# Binder mutations against an HK97 gp10 family phage protein

The target was an HK97 gp10 family phage protein from Paenibacillaceae.

Target sequence: MPKDFTNLGDLTKYLSRQITESLNDNVAKAAVKTMQEEIEDEVYDAYSPKVYERKYYQDGLIDEDNIETKMIDAKTLEIQNVRSDGDKNVAYIVETGEGYTYDVPKELTDGRPFTQETKRRLKEEGIAKQAMKDGLHQRGMDARN

Starting minibinder: SEQERKLRRYAELGEEHFRVRREYDRRRAEVGDDDDPEVRRLRRRIRELSGEMSELLAELGLYPTWDGVQVRLVDSAGNVLELNVEN

Predicted complex (target, then binder):
Amino acid sequence: MPKDFTNLGDLTKYLSRQITESLNDNVAKAAVKTMQEEIEDEVYDAYSPKVYERKYYQDGLIDEDNIETKMIDAKTLEIQNVRSDGDKNVAYIVETGEGYTYDVPKELTDGRPFTQETKRRLKEEGIAKQAMKDGLHQRGMDARN
Amino acid sequence: SEQERKLRRYAELGEEHFRVRREYDRRRAEVGDDDDPEVRRLRRRIRELSGEMSELLAELGLYPTWDGVQVRLVDSAGNVLELNVEN
């Protein structure tokens, strides 16, 4: 939204809010999408199926409602998969390979570290940076590197 | 003053940028084609406006950066994995 700016301080506050909004919107959406892709690639697609409850952990991990985002402060976005089933921390079991209540193939006990891979892609593939730039551009800012 | 004039100009450009951005979004959704002549024209206008606005910020001594912006991922074991969003 356009603003009337009576001094540099007003404009500076406006610019700071645009940065925070781009992080909480554009970057957050990109991070959630990246985590969903990593869950699909690392957990769902790479999994060698056996006769057991593949559906048990596949349900819910990819749901947006289980990938929480929140602003810790004006410049820090936090992301966590919180998929649980009653007292079972499903995200923990899948990611670490620990805590299965039944026999599973060895591959599952090595874990599927989808959070670390999400972080790697957000940084190394430039996804977080590009999402921030796109969000700022949509808000009238060509930010400098 | 000259500073006040530049602040008003920035607000004027920002209003036009917002208007053109909404038109771009609407047209892009309608045609679904990045090569559509009107979509290309609007994208070019957005770039021009953003450039003028960035120049005004520089003339005002303001250089928008996102230094210190971070994403934290908390894995399922409770480890905090941090990355800086580079500008």

All structures and effects on binding described here were computational predictions, not measurements.

## The edge strand and its flanking residues

Applied to the starting design, Asp67→Gln and Asn87→Ser were predicted to be binding-neutral. Both lay in binder loops. Gln67 kept the backbone hydrogen bond to target Lys75, which needed no particular side chain, and Ser87 remained as peripheral as the asparagine. The starting design stayed the running best.

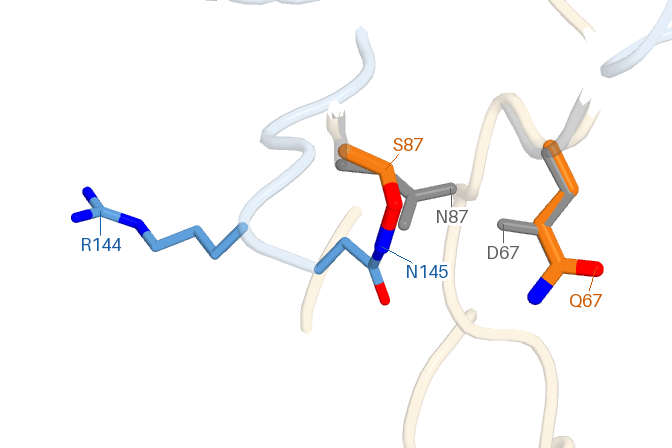
Asp67→Gln and Asn87→Ser with target Arg144 and Asn145, showing old side chains in gray, new ones in orange and target residues in blue. Only one of the repeated predictions is pictured each time, with dashes for its possible hydrogen bonds; a bond that most other predictions lack is treated as absent in the text.

With Leu60→Phe and Arg72→Lys, the expected result was no change in binding, and neither was retained. Phe60, in the binder's second helix, reached target Leu11 as well as Leu8. Lys72, in its first strand, lost the salt bridge to target Glu78 but preserved the backbone hydrogen bonds to Leu77 and Ile79 that paired the two proteins' strands.

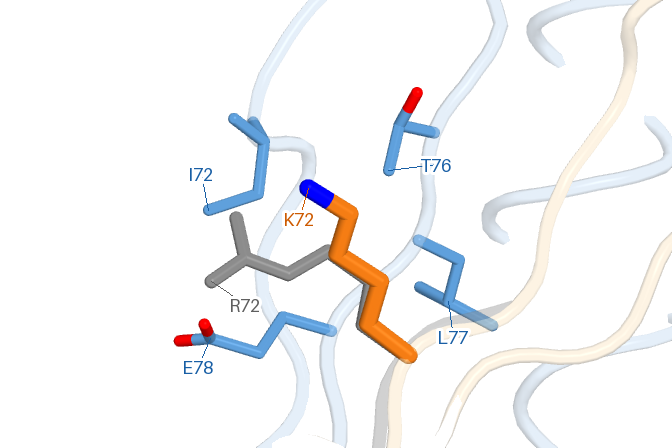
Arg72→Lys with target Ile72, Thr76, Leu77 and Glu78.

When Asp75→Asn and Glu82→Tyr were introduced, the computed verdict was again no change. Asn75, in the first strand, still rested against target Thr115, while position 82, in the second, still only grazed target Lys119. Binder Ser76 lost hydrogen bonds to target Ala91 and Glu95 at no evident net cost. The variant was set aside.

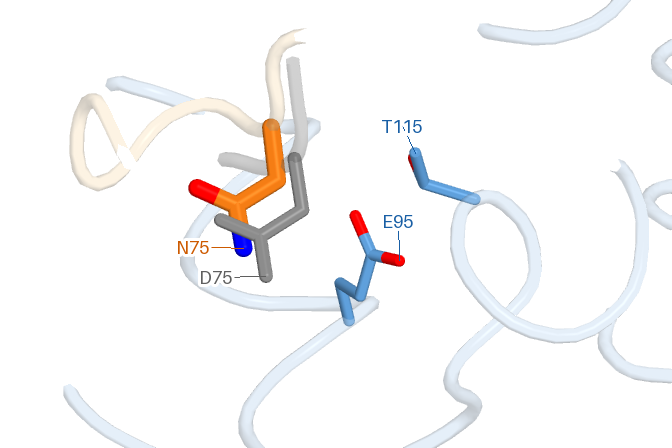
Asp75→Asn with target Glu95 and Thr115.

Checked in silico, Leu62→Met with Arg72→Leu looked like an even trade and was not kept. Met62, in the loop after the second helix, held target Leu11 and exchanged Leu15 for Thr12. Leu72 maintained the strand pairing without any charge, suggesting that the backbone mattered more there than the salt bridge.

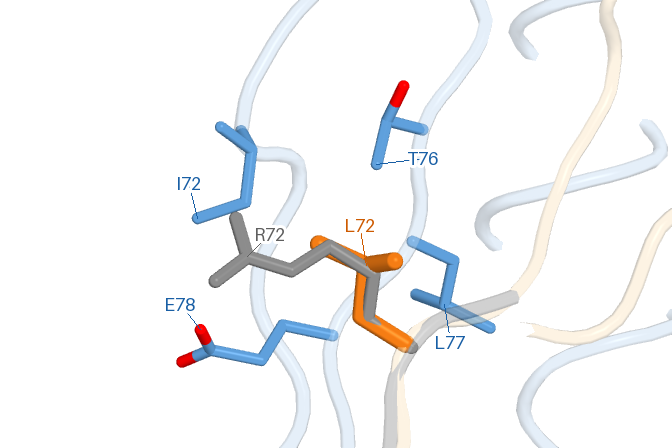
Arg72→Leu with target Ile72, Thr76, Leu77 and Glu78.

The binder was next altered by Leu57→Ile and Val74→Glu, and its predicted grip tightened. Ile57, in the second helix, kept target Leu15 but lost Leu11. Glu74, in the first strand, preserved the backbone pairing with target Ile79 and the contact with Gln80, yet brought a negative charge close to Glu78. Binder Asn84 gained a backbone hydrogen bond to target Lys123. These contacts did not readily explain the gain, and neither mutation could be credited alone. The variant became the running best.

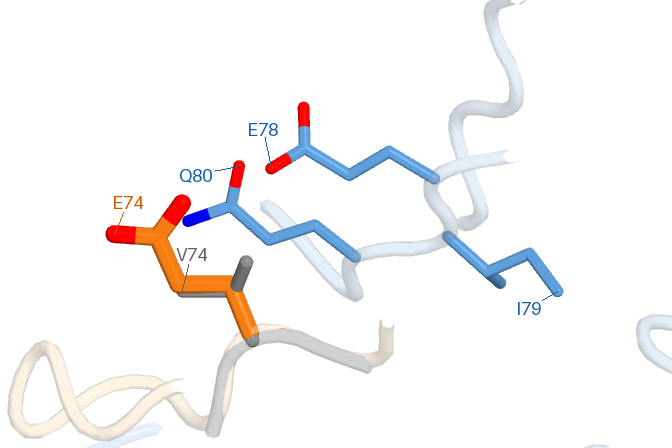
Val74→Glu with target Glu78, Ile79 and Gln80.

Applied to this running best, Glu74→Val and Ser76→Asn strongly disfavored predicted binding and were discarded. The binder could no longer be placed reliably. Ser76, in the loop after the first strand, had nestled against target Ala91 and Tyr92 and hydrogen-bonded to the Asn81 backbone. Since the starting design had accommodated Val74, crowding by the larger asparagine was a plausible but unproven cause.

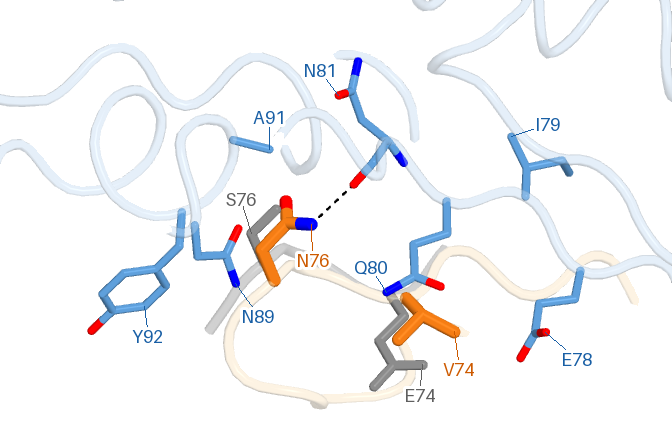
Glu74→Val and Ser76→Asn with target Glu78, Ile79, Gln80, Asn81, Ala91 and Tyr92.

With Leu62→Tyr and Val69→Trp, the modelled result was a large loss of binding, and the pair was dropped. Again no dependable complex emerged. These loop residues had contacted target Leu11 (from position 62) and Leu23 and Lys75 (from position 69). Either aromatic ring might have been too bulky for a site previously filled by an aliphatic side chain.

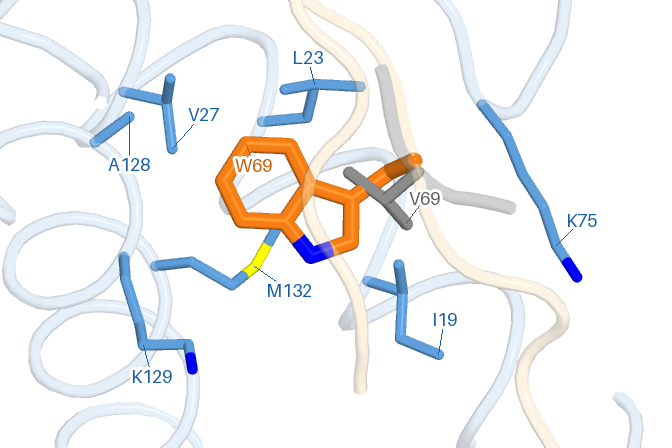
Val69→Trp with target Ile19, Leu23, Val27, Lys75 and Met132.

When Glu15→Gln and Arg72→Asn were introduced, the computed verdict was no change, and the running best stood. Position 15, in the first helix, went from skimming target Pro2 to hydrogen-bonding with the backbone of Met1 and Pro2 and touching Lys3. Asn72 gave up the salt bridge but, like lysine and leucine, kept the strands paired.

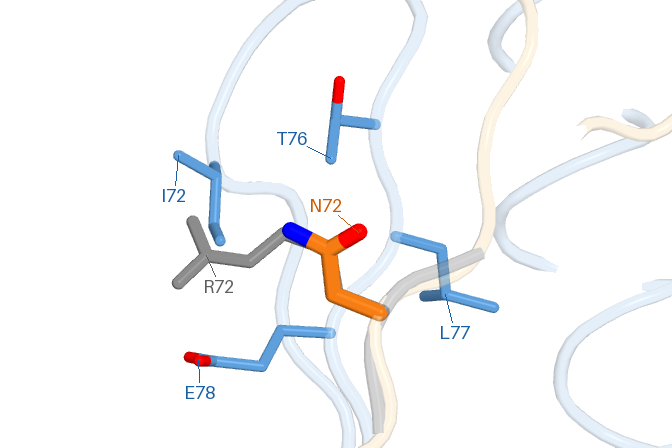
Arg72→Asn with target Ile72, Thr76, Leu77 and Glu78.

## The faces of the target's helices

Checked in silico, Ile57→Gly with Leu83→Met looked like a downgrade and was rejected. Met83, in the second strand, retained leucine's contacts with target Lys119, Leu122 and Lys123. Gly57 lost target Leu15, and the binder's first helix shed contacts with target Phe5, Asn7 and Leu8. Glycine both removes a hydrophobic side chain and tends to destabilize helices, making it the likelier cause.

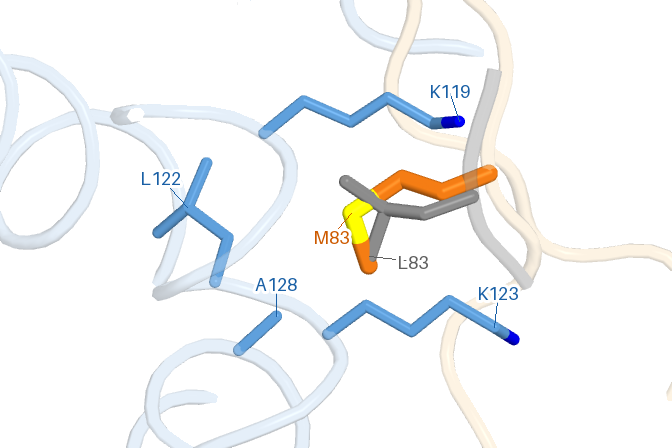
Leu83→Met with target Lys119, Leu122, Lys123 and Ala128.

The binder was then altered by Gly14→Tyr and Ser50→Lys, and its predicted grip loosened greatly. Position 14, in the first helix, had only brushed target Pro2, whereas the new ring contacted and hydrogen-bonded to the target's own Tyr14. Lys50, in the second helix, engaged target His137 but lost serine's contact with Gly140. Binder His17, Met53 and Ser54 lost contacts with target Arg139, Gly140 and Asp142, respectively, suggesting that the added bulk pushed the helices off that segment. Neither mutation was kept.

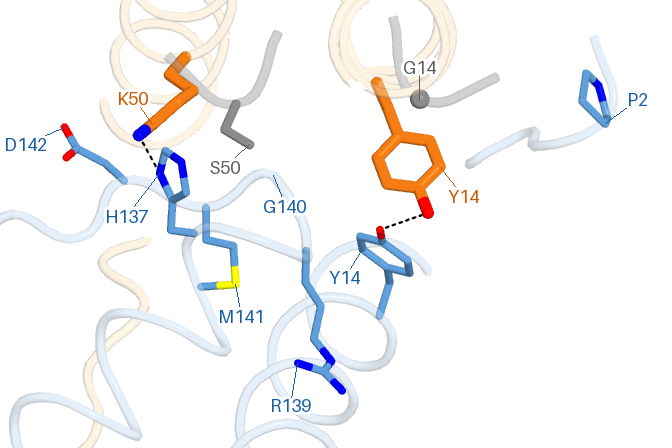
Gly14→Tyr and Ser50→Lys with target Pro2, Tyr14, His137, Arg139, Gly140 and Asp142.

Applied alone, Leu62→Gln disfavored predicted binding and was abandoned. The glutamine traded hydrophobic contact with target Leu11 for a hydrogen bond to Thr12. Together with the tolerated methionine, this suggested that covering Leu11 with a nonpolar side chain was worth more than a polar bond nearby.

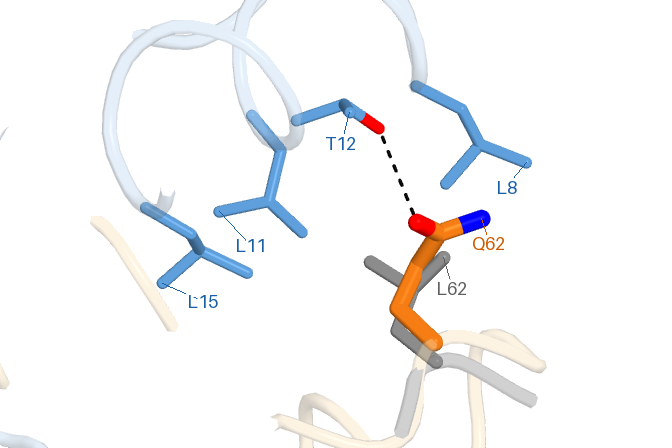
Leu62→Gln with target Leu8, Leu11, Thr12 and Leu15.

With Arg47→Met and Leu73→Glu, the expected result was a loss of binding, so the running best remained. Met47, in the second helix, reached target His137, where arginine had made no lasting contact. Glu73, in the first strand, formed a salt bridge with target Lys119 but lost leucine's contacts with Thr115 and Thr118, and the binder shifted position. The ion pair probably failed to replace the nonpolar contact, although the two mutations were not separated.

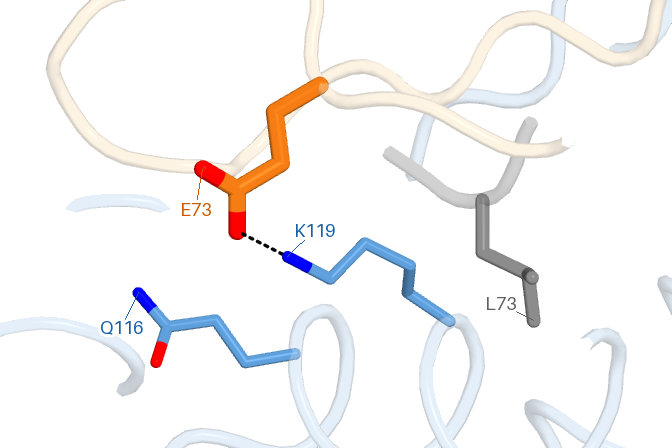
Leu73→Glu with target Gln116 and Lys119, the old binder superimposed on the new pose.

When Trp66→Phe and Leu83→Phe were introduced, the computed verdict was improvement. Phe66, in the loop before the first strand, kept target Met132, Lys133 and Leu136, added Lys129, Ala143 and Asn145, and made a backbone hydrogen bond to Asn145. The smaller ring may have seated more easily against this helix. Phe83 extended leucine's contacts to target Ala128. Both were carried forward in the new running best.

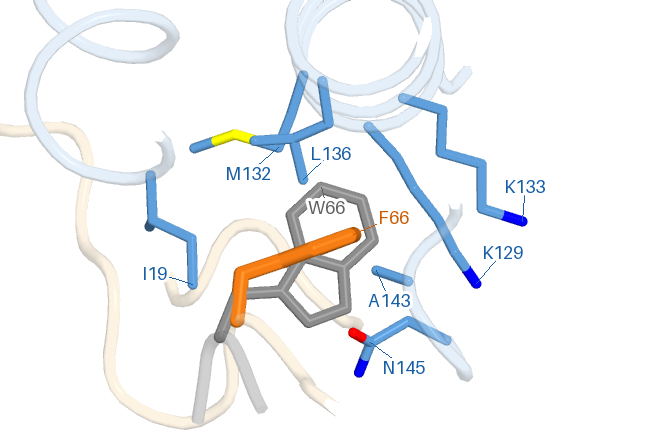
Trp66→Phe with target Lys129, Met132, Lys133, Leu136, Ala143 and Asn145.

## The loops and the rim of the interface

Checked in silico, Asp67→Leu with Ser76→Gln looked like a downgrade and was not adopted. Leu67 lost aspartate's hydrogen bond to target Asn145, and neighboring binder Phe66 lost its own. Gln76 exchanged serine's bond to the target Tyr92 backbone for bonds to Gln80, Asn81 and Asn89. Both enlargements of position 76 thus accompanied predicted losses, but each came with a second mutation.

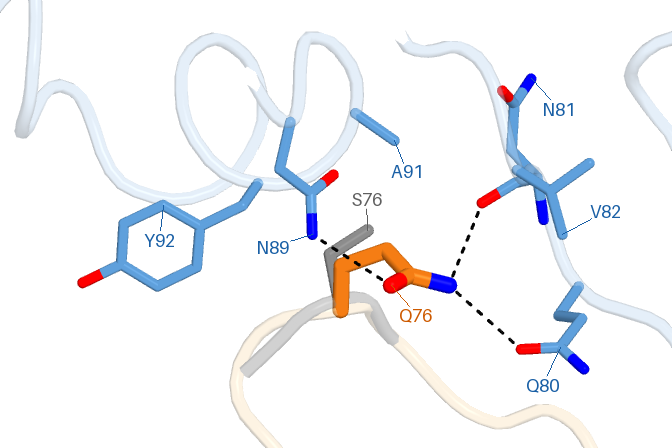
Ser76→Gln with target Gln80, Asn81, Asn89, Ala91 and Tyr92.

The binder was altered by Tyr63→Trp alone, and its predicted grip loosened. Both rings lay against target Arg144, but binder Ile57 lost target Met141, and binder Phe66 lost its contact with target Lys129 and its bond to Asn145. The larger ring appeared to disturb the loop around it, and tyrosine was retained.

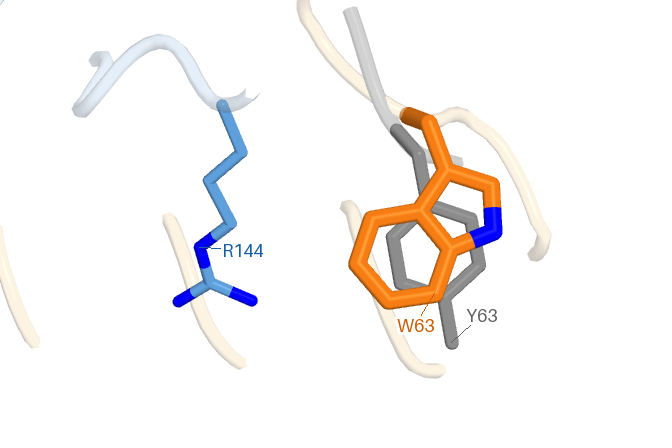
Tyr63→Trp with target Arg144.

Applied to the running best, Gln3→Glu and Phe83→Leu were predicted to be binding-neutral and were not kept. Glu3, in the first helix, still touched target Leu8, while Leu83 relinquished only Ala128. This near-isolated reversion suggested that Phe66 had supplied most of the earlier gain.

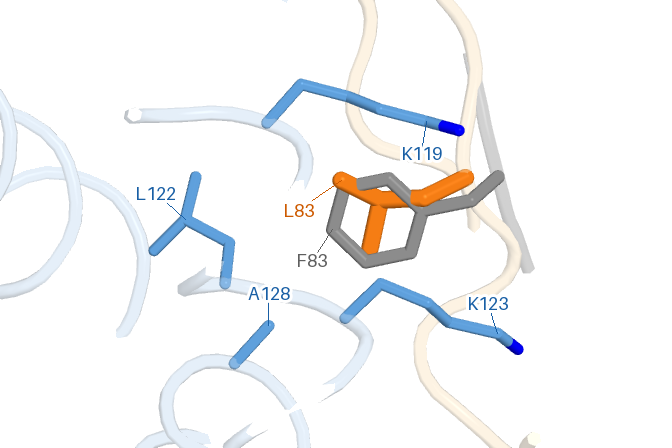
Phe83→Leu with target Lys119, Leu122, Lys123 and Ala128.

With His17→Phe, the modelled result was an improvement in binding. In the first helix, histidine had hydrogen-bonded to the backbone of target Gln138 and touched Arg139. Phenylalanine instead lay against target Gly140, while binder Phe18 and Arg21 took up contacts with Arg139 and Gln138, respectively. Glycine leaves its backbone exposed, and a flat nonpolar ring plausibly covered it well. The mutation was retained.

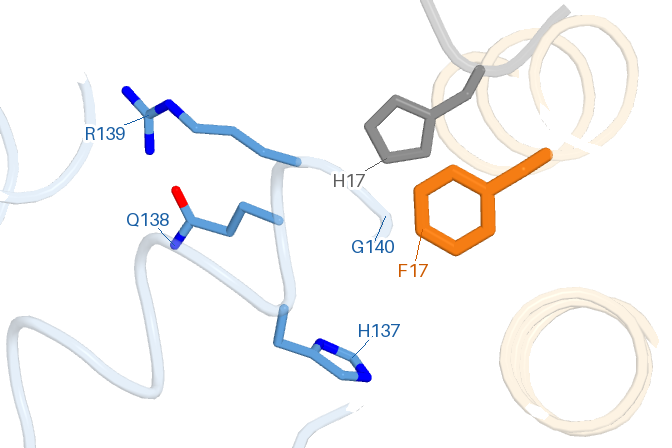
His17→Phe with target His137, Gln138, Arg139 and Gly140.

## The resulting interface

This last variant was the best overall. It carried His17→Phe, Leu57→Ile, Trp66→Phe, Val74→Glu and Leu83→Phe, and was predicted to bind far better than the starting design, with a confidently modelled interface.

Final sequence: SEQERKLRRYAELGEEFFRVRREYDRRRAEVGDDDDPEVRRLRRRIRELSGEMSELIAELGLYPTFDGVQVRLEDSAGNVLEFNVEN

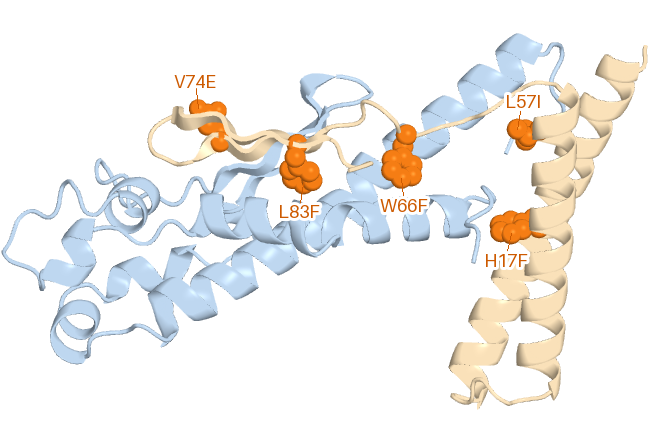
The final complex, with the target in pale blue, the binder in pale orange and side chains differing from the start as orange spheres.

The predictions favored a binder that paired its backbone at positions 70, 72 and 74 with target Lys75, Leu77 and Ile79, with considerable freedom in the side chain at 72. Around this strand they favored nonpolar contact. Binder Leu7, Tyr10, Ile57, Leu60 and Leu62 covered target Phe5, Leu8, Leu11 and Leu15. Binder Leu73, Leu81 and a leucine or phenylalanine at 83 lined the target helix from Thr115 to Lys123. Phenylalanine suited position 66, against target Met132 and Leu136, and position 17, against target Gly140.

The clearest things to avoid were glutamine at binder position 62 and tryptophan at 63. Paired mutations also cautioned, less directly, against glycine at 57, a negative charge at 73, tyrosine at 62, leucine at 67, and enlarging Gly14, Ser50, Val69 or Ser76. Added hydrogen bonds and salt bridges did not, in these predictions, make up for lost hydrophobic contact.